Fitting a nanobody to TehB

TehB is a tellurite resistance protein from Enterobacteriaceae. The site considered here is a surface of beta strands and neighbouring loops, where exposed hydrophobic side chains lie beside positively charged arginines.

The target sequence: MLRIPENFVHSRSTPFWNQDTAPKALFTHHNTKAHVYGRLSVMQGAVRYFGFPDGDATEPDVEVVIEAGSFGISPPQKWHRIEPVDRRYLFQYRFLRRSRCHP

The starting nanobody, numbered sequentially rather than by an antibody scheme: QVQLQESGGGLVQAGGSLRLSCAASERLSEIDWVGWFRQGPGKEREFAAAIILEGGTTYYADSVKGRFTISRDNDKNTVYLQMNSLKPDDTAVYYCAAELLSPTRSQPFLVATPYWGQGTQVTVSS

A model of the two together, with the target as the first chain:
């Protein structure tokens, strides 16, 4: 699916992180749980996203640059890491999860 | 879908002030963040200011910190950028952008664009 399904709703947003506040774990391999999408919004600088076919892979199967004023989508369970392109940056993660009771 | 309409640009002398408005076609409670970006002559578009609408946390680029203030009026579905102590280097087209909380927008690839306004020209003369 190229879009976040309609039955997913906002769960949590992080603060916007800069070069002084970003957790280092974002720059190492990680993933989201099943049924959780991540959305990465970049305000300043650019951020490179590397996607991996599994948690043990050393070679990415996806590499994209997310520029300021854009956002990226990380599907559930996709192993990935990010890497800042610029010294100064500002970005946020948002997490969306499947609604258990959807009218 | 959200439409964003900027207004308030114009010609002002250095040291002057302007207030830009970004009117949204959706309630601000449907929006995650609103940001202001600007593009000066011959320059790349750059971040100026942003607000996360839940909680009201604000963020500023170093070049405008202390001079620009982002705010909102929920009743008018509008976000403002108050620009004080303007300098010739602030001359640019100013754009507002927003992301909705709703996840229903089509995403053809991993990377997507927020909703953008059409821009408003700010010209600061010496």

Every structure and binding outcome here was predicted, not measured.

At the start, the nanobody's framework and first two binding loops, CDR1 and CDR2, covered target Phe16, Met43 and Leu90. Its long third loop, CDR3, reached target Arg39 and Arg94 and paired with the backbone of target Phe71 and Ile73. Each variant was made from the best nanobody so far, called the reference, and compared with it.

The first variant was P103G+R105G, in CDR3. Pro103 had rested on target Leu96, while Arg105 had no lasting partner. Predicted binding was about unchanged. The glycines only grazed the target, which suggested that neither original side chain was essential.

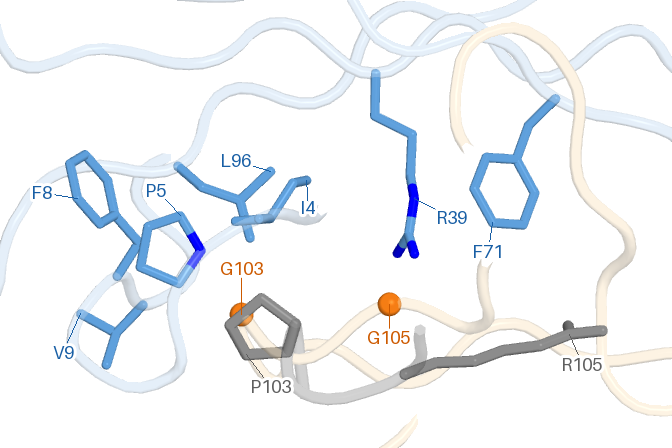
P103G+R105G near target Ile4, Phe8, Arg39 and Leu96, with old side chains gray, new ones orange and target residues blue. Throughout, dashed lines are the polar contacts of just the one model drawn; the text goes by what most predictions agree on, which may be fewer bonds.

R105T replaced the same unpartnered arginine on its own. This variant was expected to bind about as well as the reference. Threonine found no steady contact either, so the interface probably had little to gain or lose.

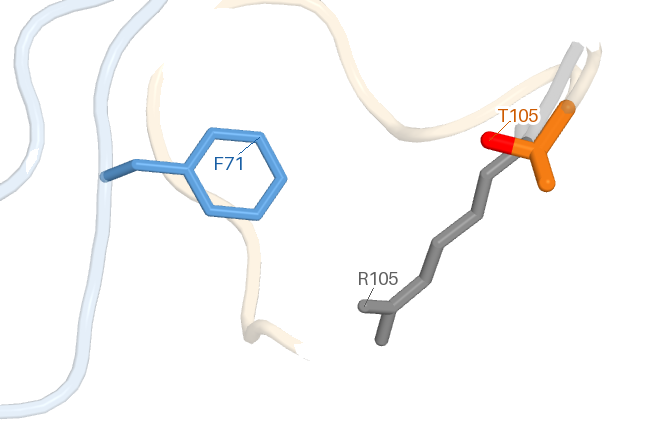
R105T beside target Phe71.

In E99I+L101I, also in CDR3, Glu99 had formed a salt bridge with target Arg39, hydrogen-bonded to Ser41 and touched Phe71. Leu101 had leaned on target His10. Expected binding stayed level. Ile99 lay against target Arg39 and Phe71, and Ile101 kept the His10 contact. Nanobody Asp32 and Trp33 took over the bonds to Arg39 and Ser41, perhaps compensating for the glutamate.

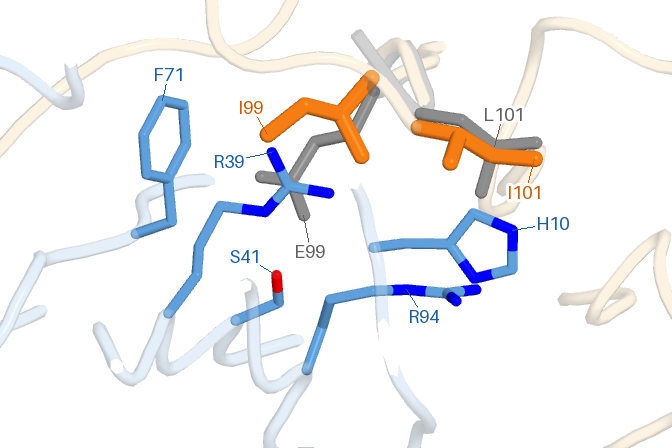
E99I+L101I with target His10, Arg39, Ser41 and Phe71.

E99Y put an aromatic ring where the glutamate had met target Arg39, Ser41 and Phe71. The result was expected to be a weaker binder. It could not be placed reliably on the target, so crowding by the uncharged ring was only a possible cause.

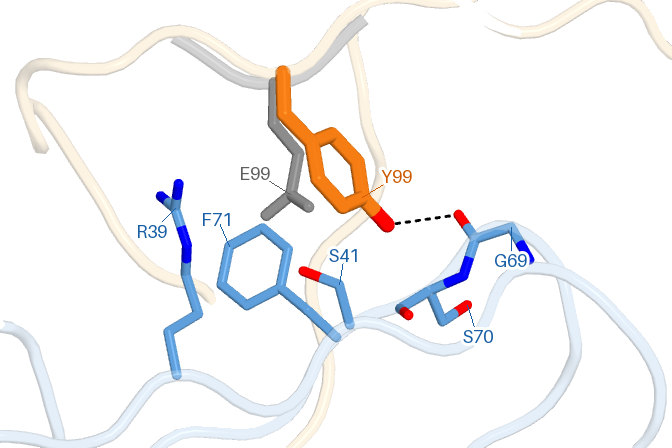
E99Y with target Arg39, Ser41 and Phe71.

D32E+E99G+L100I changed that glutamate along with two partners of target Arg94: CDR1 Asp32, which formed a salt bridge, and CDR3 Leu100, which bonded through its backbone. A far weaker binder was expected. No dependable arrangement of the complex emerged. Disturbing the acids facing the target's arginines may have mattered, but no single replacement could be blamed.

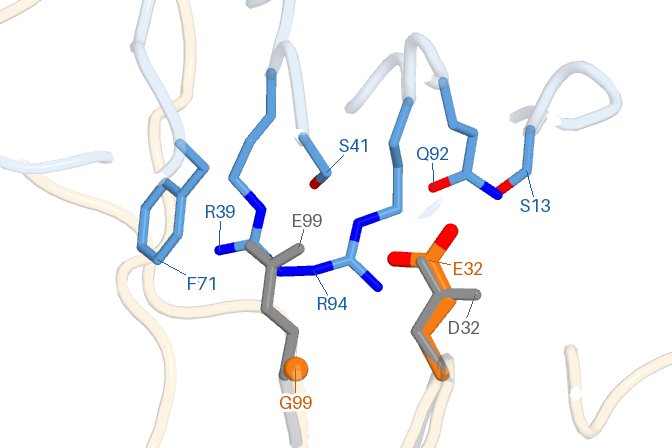
D32E+E99G laid onto the reference pose, near target Arg39, Ser41 and Arg94.

Y59E altered a CDR2 tyrosine that lay against target Phe16 and Leu90 and hydrogen-bonded to the Phe16 backbone. The binding prediction hardly moved. Glu59 lost the bond but touched both residues, and nanobody Ala50 replaced Trp33 against Phe16. The tyrosine's bond appeared dispensable.

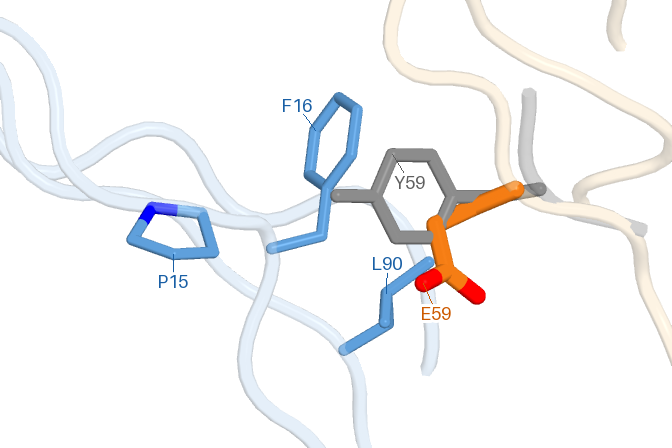
Y59E beside target Pro15, Phe16 and Leu90.

E99D+P108Y shortened the acid facing target Arg39 and replaced a CDR3 proline that only brushed target Leu2. This variant was expected to be a stronger binder and became the reference. Asp99 formed salt bridges with both target Arg39 and Arg94. Tyr108 paired with the backbone of target Leu2, lay against Arg3 and Ile73, and hydrogen-bonded to Arg39, while nanobody Phe109 reached target Met1. Better charge pairing, the hold on the target's N-terminus, or both could have contributed.

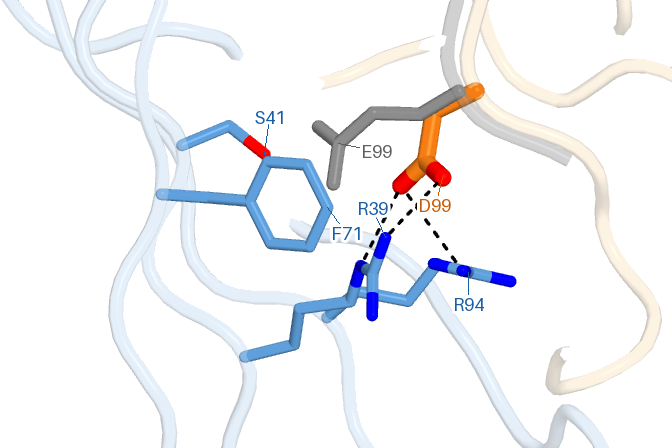
E99D with target Arg39, Ser41, Phe71 and Arg94.

Y59M+L101M replaced the tyrosine on target Phe16 and Leu90 and the leucine on target His10, whose backbone now also bonded to Arg94. The pair was expected to make a weaker binder. The methionines kept the packing but not the hydrogen bonds, and nanobody Arg105 lost a salt bridge it had acquired with target Glu6. Flexible side chains may have fitted less firmly, though the contacts did not settle the cause.

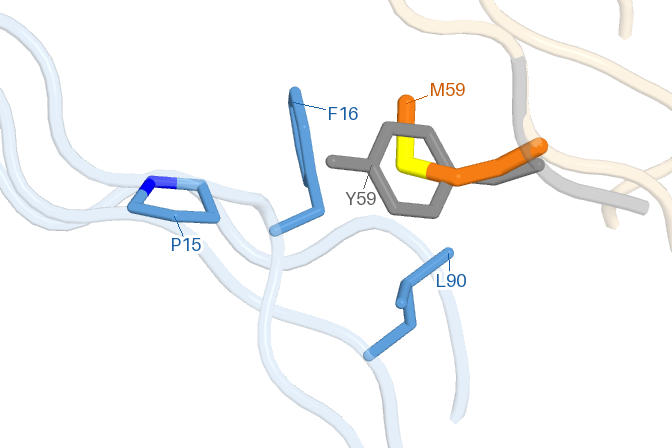
Y59M beside target Pro15, Phe16 and Leu90.

Y59E+P103L changed the same tyrosine together with Pro103, which now nestled against target Ile4, Phe8 and Leu96. No real difference in binding was expected. Glu59 again touched target Phe16 and Leu90, while Leu103 retained only Leu96. Both positions seemed to tolerate some loss of contact.

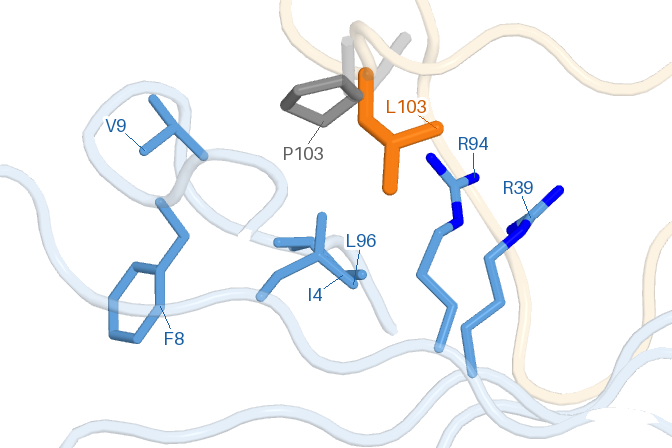
P103L among target Ile4, Phe8 and Leu96.

I52T+Y59S+D99M involved CDR2 Ile52, on target Pro15 and Phe16, the nearby Tyr59, and the aspartate between the target's arginines. It was expected to be a weaker binder. Thr52 and Ser59 still reached target Phe16, and Met99 lay against Arg39 and Phe71 without salt bridges. Lost charge was a plausible cause, but isoleucine had been tolerated there earlier, and the smaller CDR2 side chains may have shared the cost.

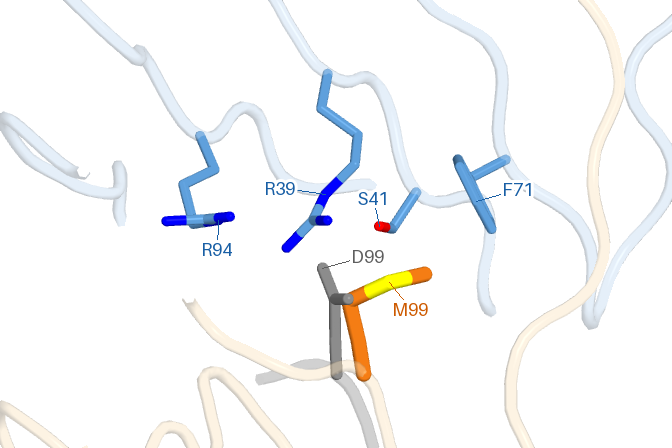
D99M with target Arg39, Phe71 and Arg94.

L101F+Y108F enlarged the residue on target His10 and removed the hydroxyl from the tyrosine engaging target Leu2, Arg3, Arg39 and Ile73. Predicted binding remained comparable. Phe101 stayed on His10, while Phe108 traded the tyrosine's partners for target Met1. Those particular tyrosine contacts were apparently not required, at least in this combination.

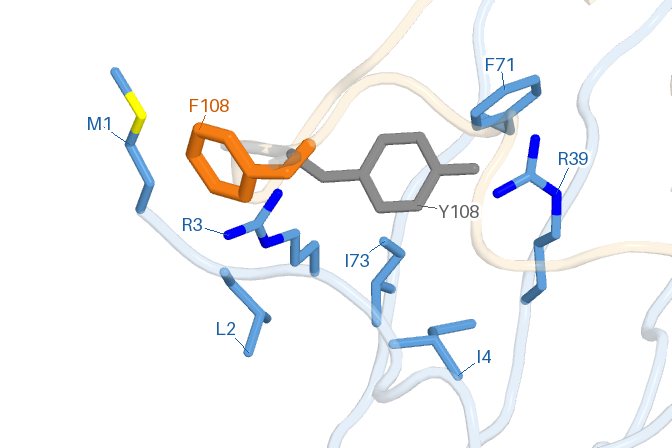
Y108F with target Met1, Leu2, Arg3, Arg39 and Ile73.

A112G removed a methyl group from CDR3, where Ala112 had touched target Phe71 and paired with its backbone. This variant was expected to be a far stronger binder and was carried forward as the reference. Gly112 kept the backbone bond, although both it and nanobody Pro114 lacked the earlier packing against Phe71. The contacts alone did not explain the gain. Glycine may have let the paired backbones settle with less strain.

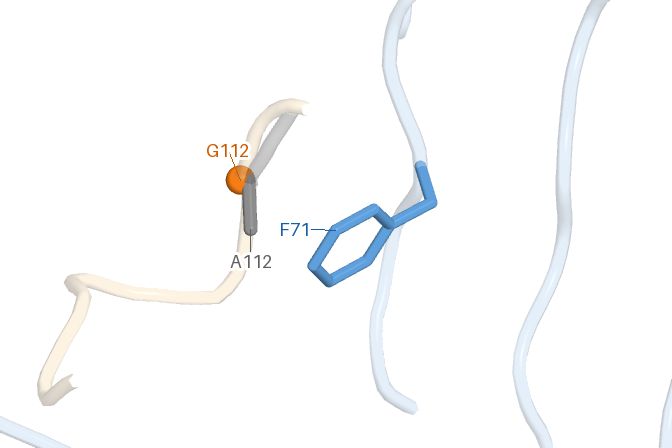
A112G beside target Phe71.

L100G+L101H+G112P replaced the leucines whose backbones bonded to target Arg94, one also touching His10, and the glycine paired with target Phe71. The expectation was a far weaker binder. Gly100 kept its bond, while His101 retained only the His10 contact. Pro112 touched Phe71 but lost the backbone pairing. Proline has no amide hydrogen to donate, making it a likely contributor, though its effect was not isolated.

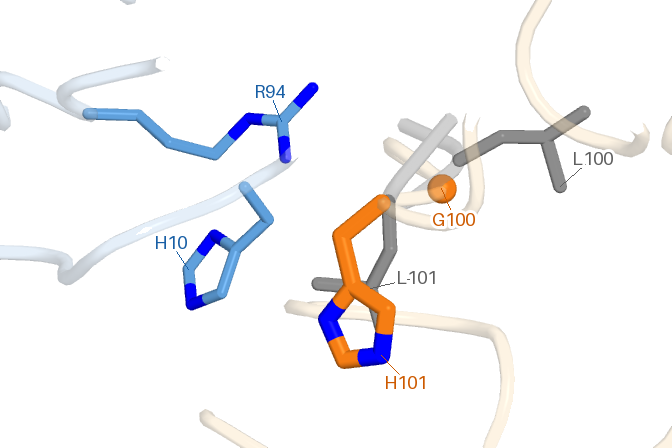
L100G+L101H with target His10 and Arg94.

W33S shrank a CDR1 tryptophan that spanned target Phe16, Ser41 and Met43. This one replacement was expected to give a far weaker binder. Ser33 reached only Phe16, and a new bond from nanobody Asp99 to target Ser41 did not make up the difference. The broad ring probably buried surface that serine could not cover.

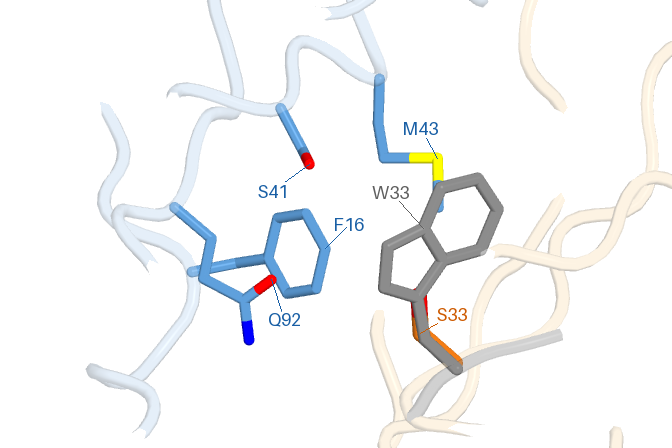
W33S with target Phe16, Ser41 and Met43.

R105Y exchanged the CDR3 arginine paired with target Glu6 for tyrosine. The variant was expected to be neither stronger nor weaker as a binder. Tyr105 had no consistent partner, implying that the salt bridge had added little.

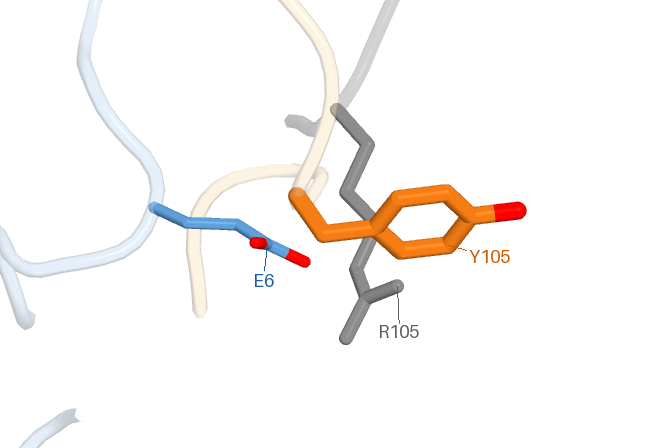
R105Y near target Glu6, with the old binder laid onto the new pose.

G112F added a ring at the glycine paired with target Phe71. Compared with the reference, it was expected to be a far weaker binder. Phe112 preserved the backbone bond and even gained contacts with target Phe71 and Ile73. As with alanine, extra contact came with poorer predicted binding, suggesting that there was little room for a side chain.

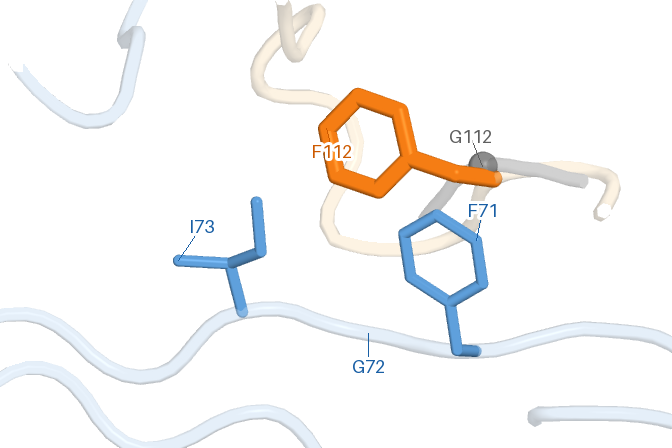
G112F beside target Phe71, Gly72 and Ile73.

L100V shortened a CDR3 residue that held target Arg94 through its backbone. Expected binding was essentially the same. Val100 kept that bond, which presumably depended little on the side chain.

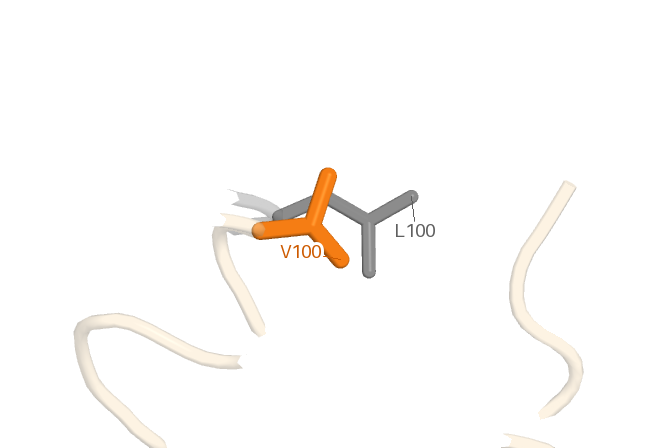
L100V, with no target residue close enough to be drawn.

S102N+R105S+Q107D changed the middle of CDR3. Ser102 had lacked a regular partner, Arg105 had paired with target Glu6, and Gln107 had touched target Met1. The variant was expected to be a stronger binder and became the reference. Asn102 lay against target His10 and bonded to its backbone, Ser105 touched target Glu6, and Asp107 added a salt bridge with target Arg3. The new polar contacts plausibly helped, though their separate effects were unknown.

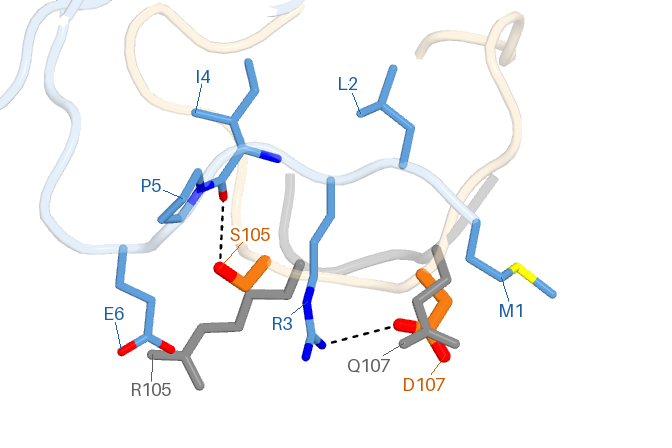
R105S+Q107D with target Met1, Arg3 and Glu6.

The best design overall carried E99D+S102N+R105S+Q107D+P108Y+A112G. It was expected to be a far stronger binder than the starting nanobody, and its interface was modelled with confidence.

Its sequence: QVQLQESGGGLVQAGGSLRLSCAASERLSEIDWVGWFRQGPGKEREFAAAIILEGGTTYYADSVKGRFTISRDNDKNTVYLQMNSLKPDDTAVYYCAADLLNPTSSDYFLVGTPYWGQGTQVTVSS

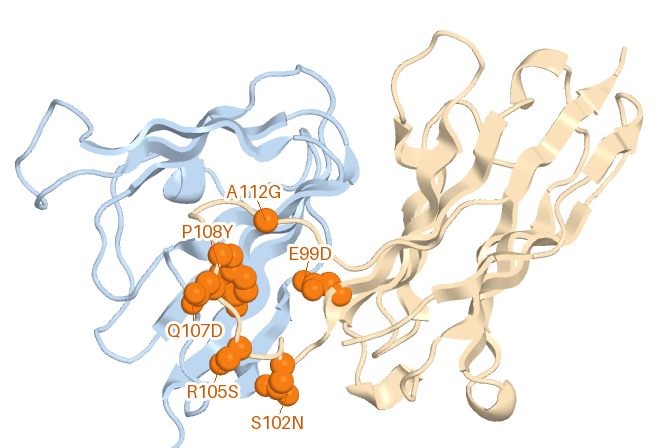
The final complex, with the target pale blue, the nanobody pale orange and side chains that differ from the start as orange spheres.

Against this target, the predictions most clearly favored bulk at one nanobody position and its absence at another. Trp33 covered target Phe16, Ser41 and Met43, while Gly112 joined Leu110 in backbone pairing with the target strand bearing Phe71 and Ile73. Framework Phe37, Phe47, Asp62 and Trp116 also sat in the interface but were never varied.

The favored design set acids against the target's arginines, with Asp32 on Arg94, Asp99 between Arg39 and Arg94, and Asp107 on Arg3. It also placed Asn102 at target His10 and an aromatic residue at 108 by the target's N-terminus, although support for these choices came from combined replacements. Nanobody positions 103 and 105 were forgiving, 100 accepted valine, and 59 accepted glutamate.

The predictions argued against serine at 33, tyrosine at 99, and disturbing the acids at 32 and 99 together with Leu100. At 112, they favored glycine over every alternative tried, even those that touched more of the target.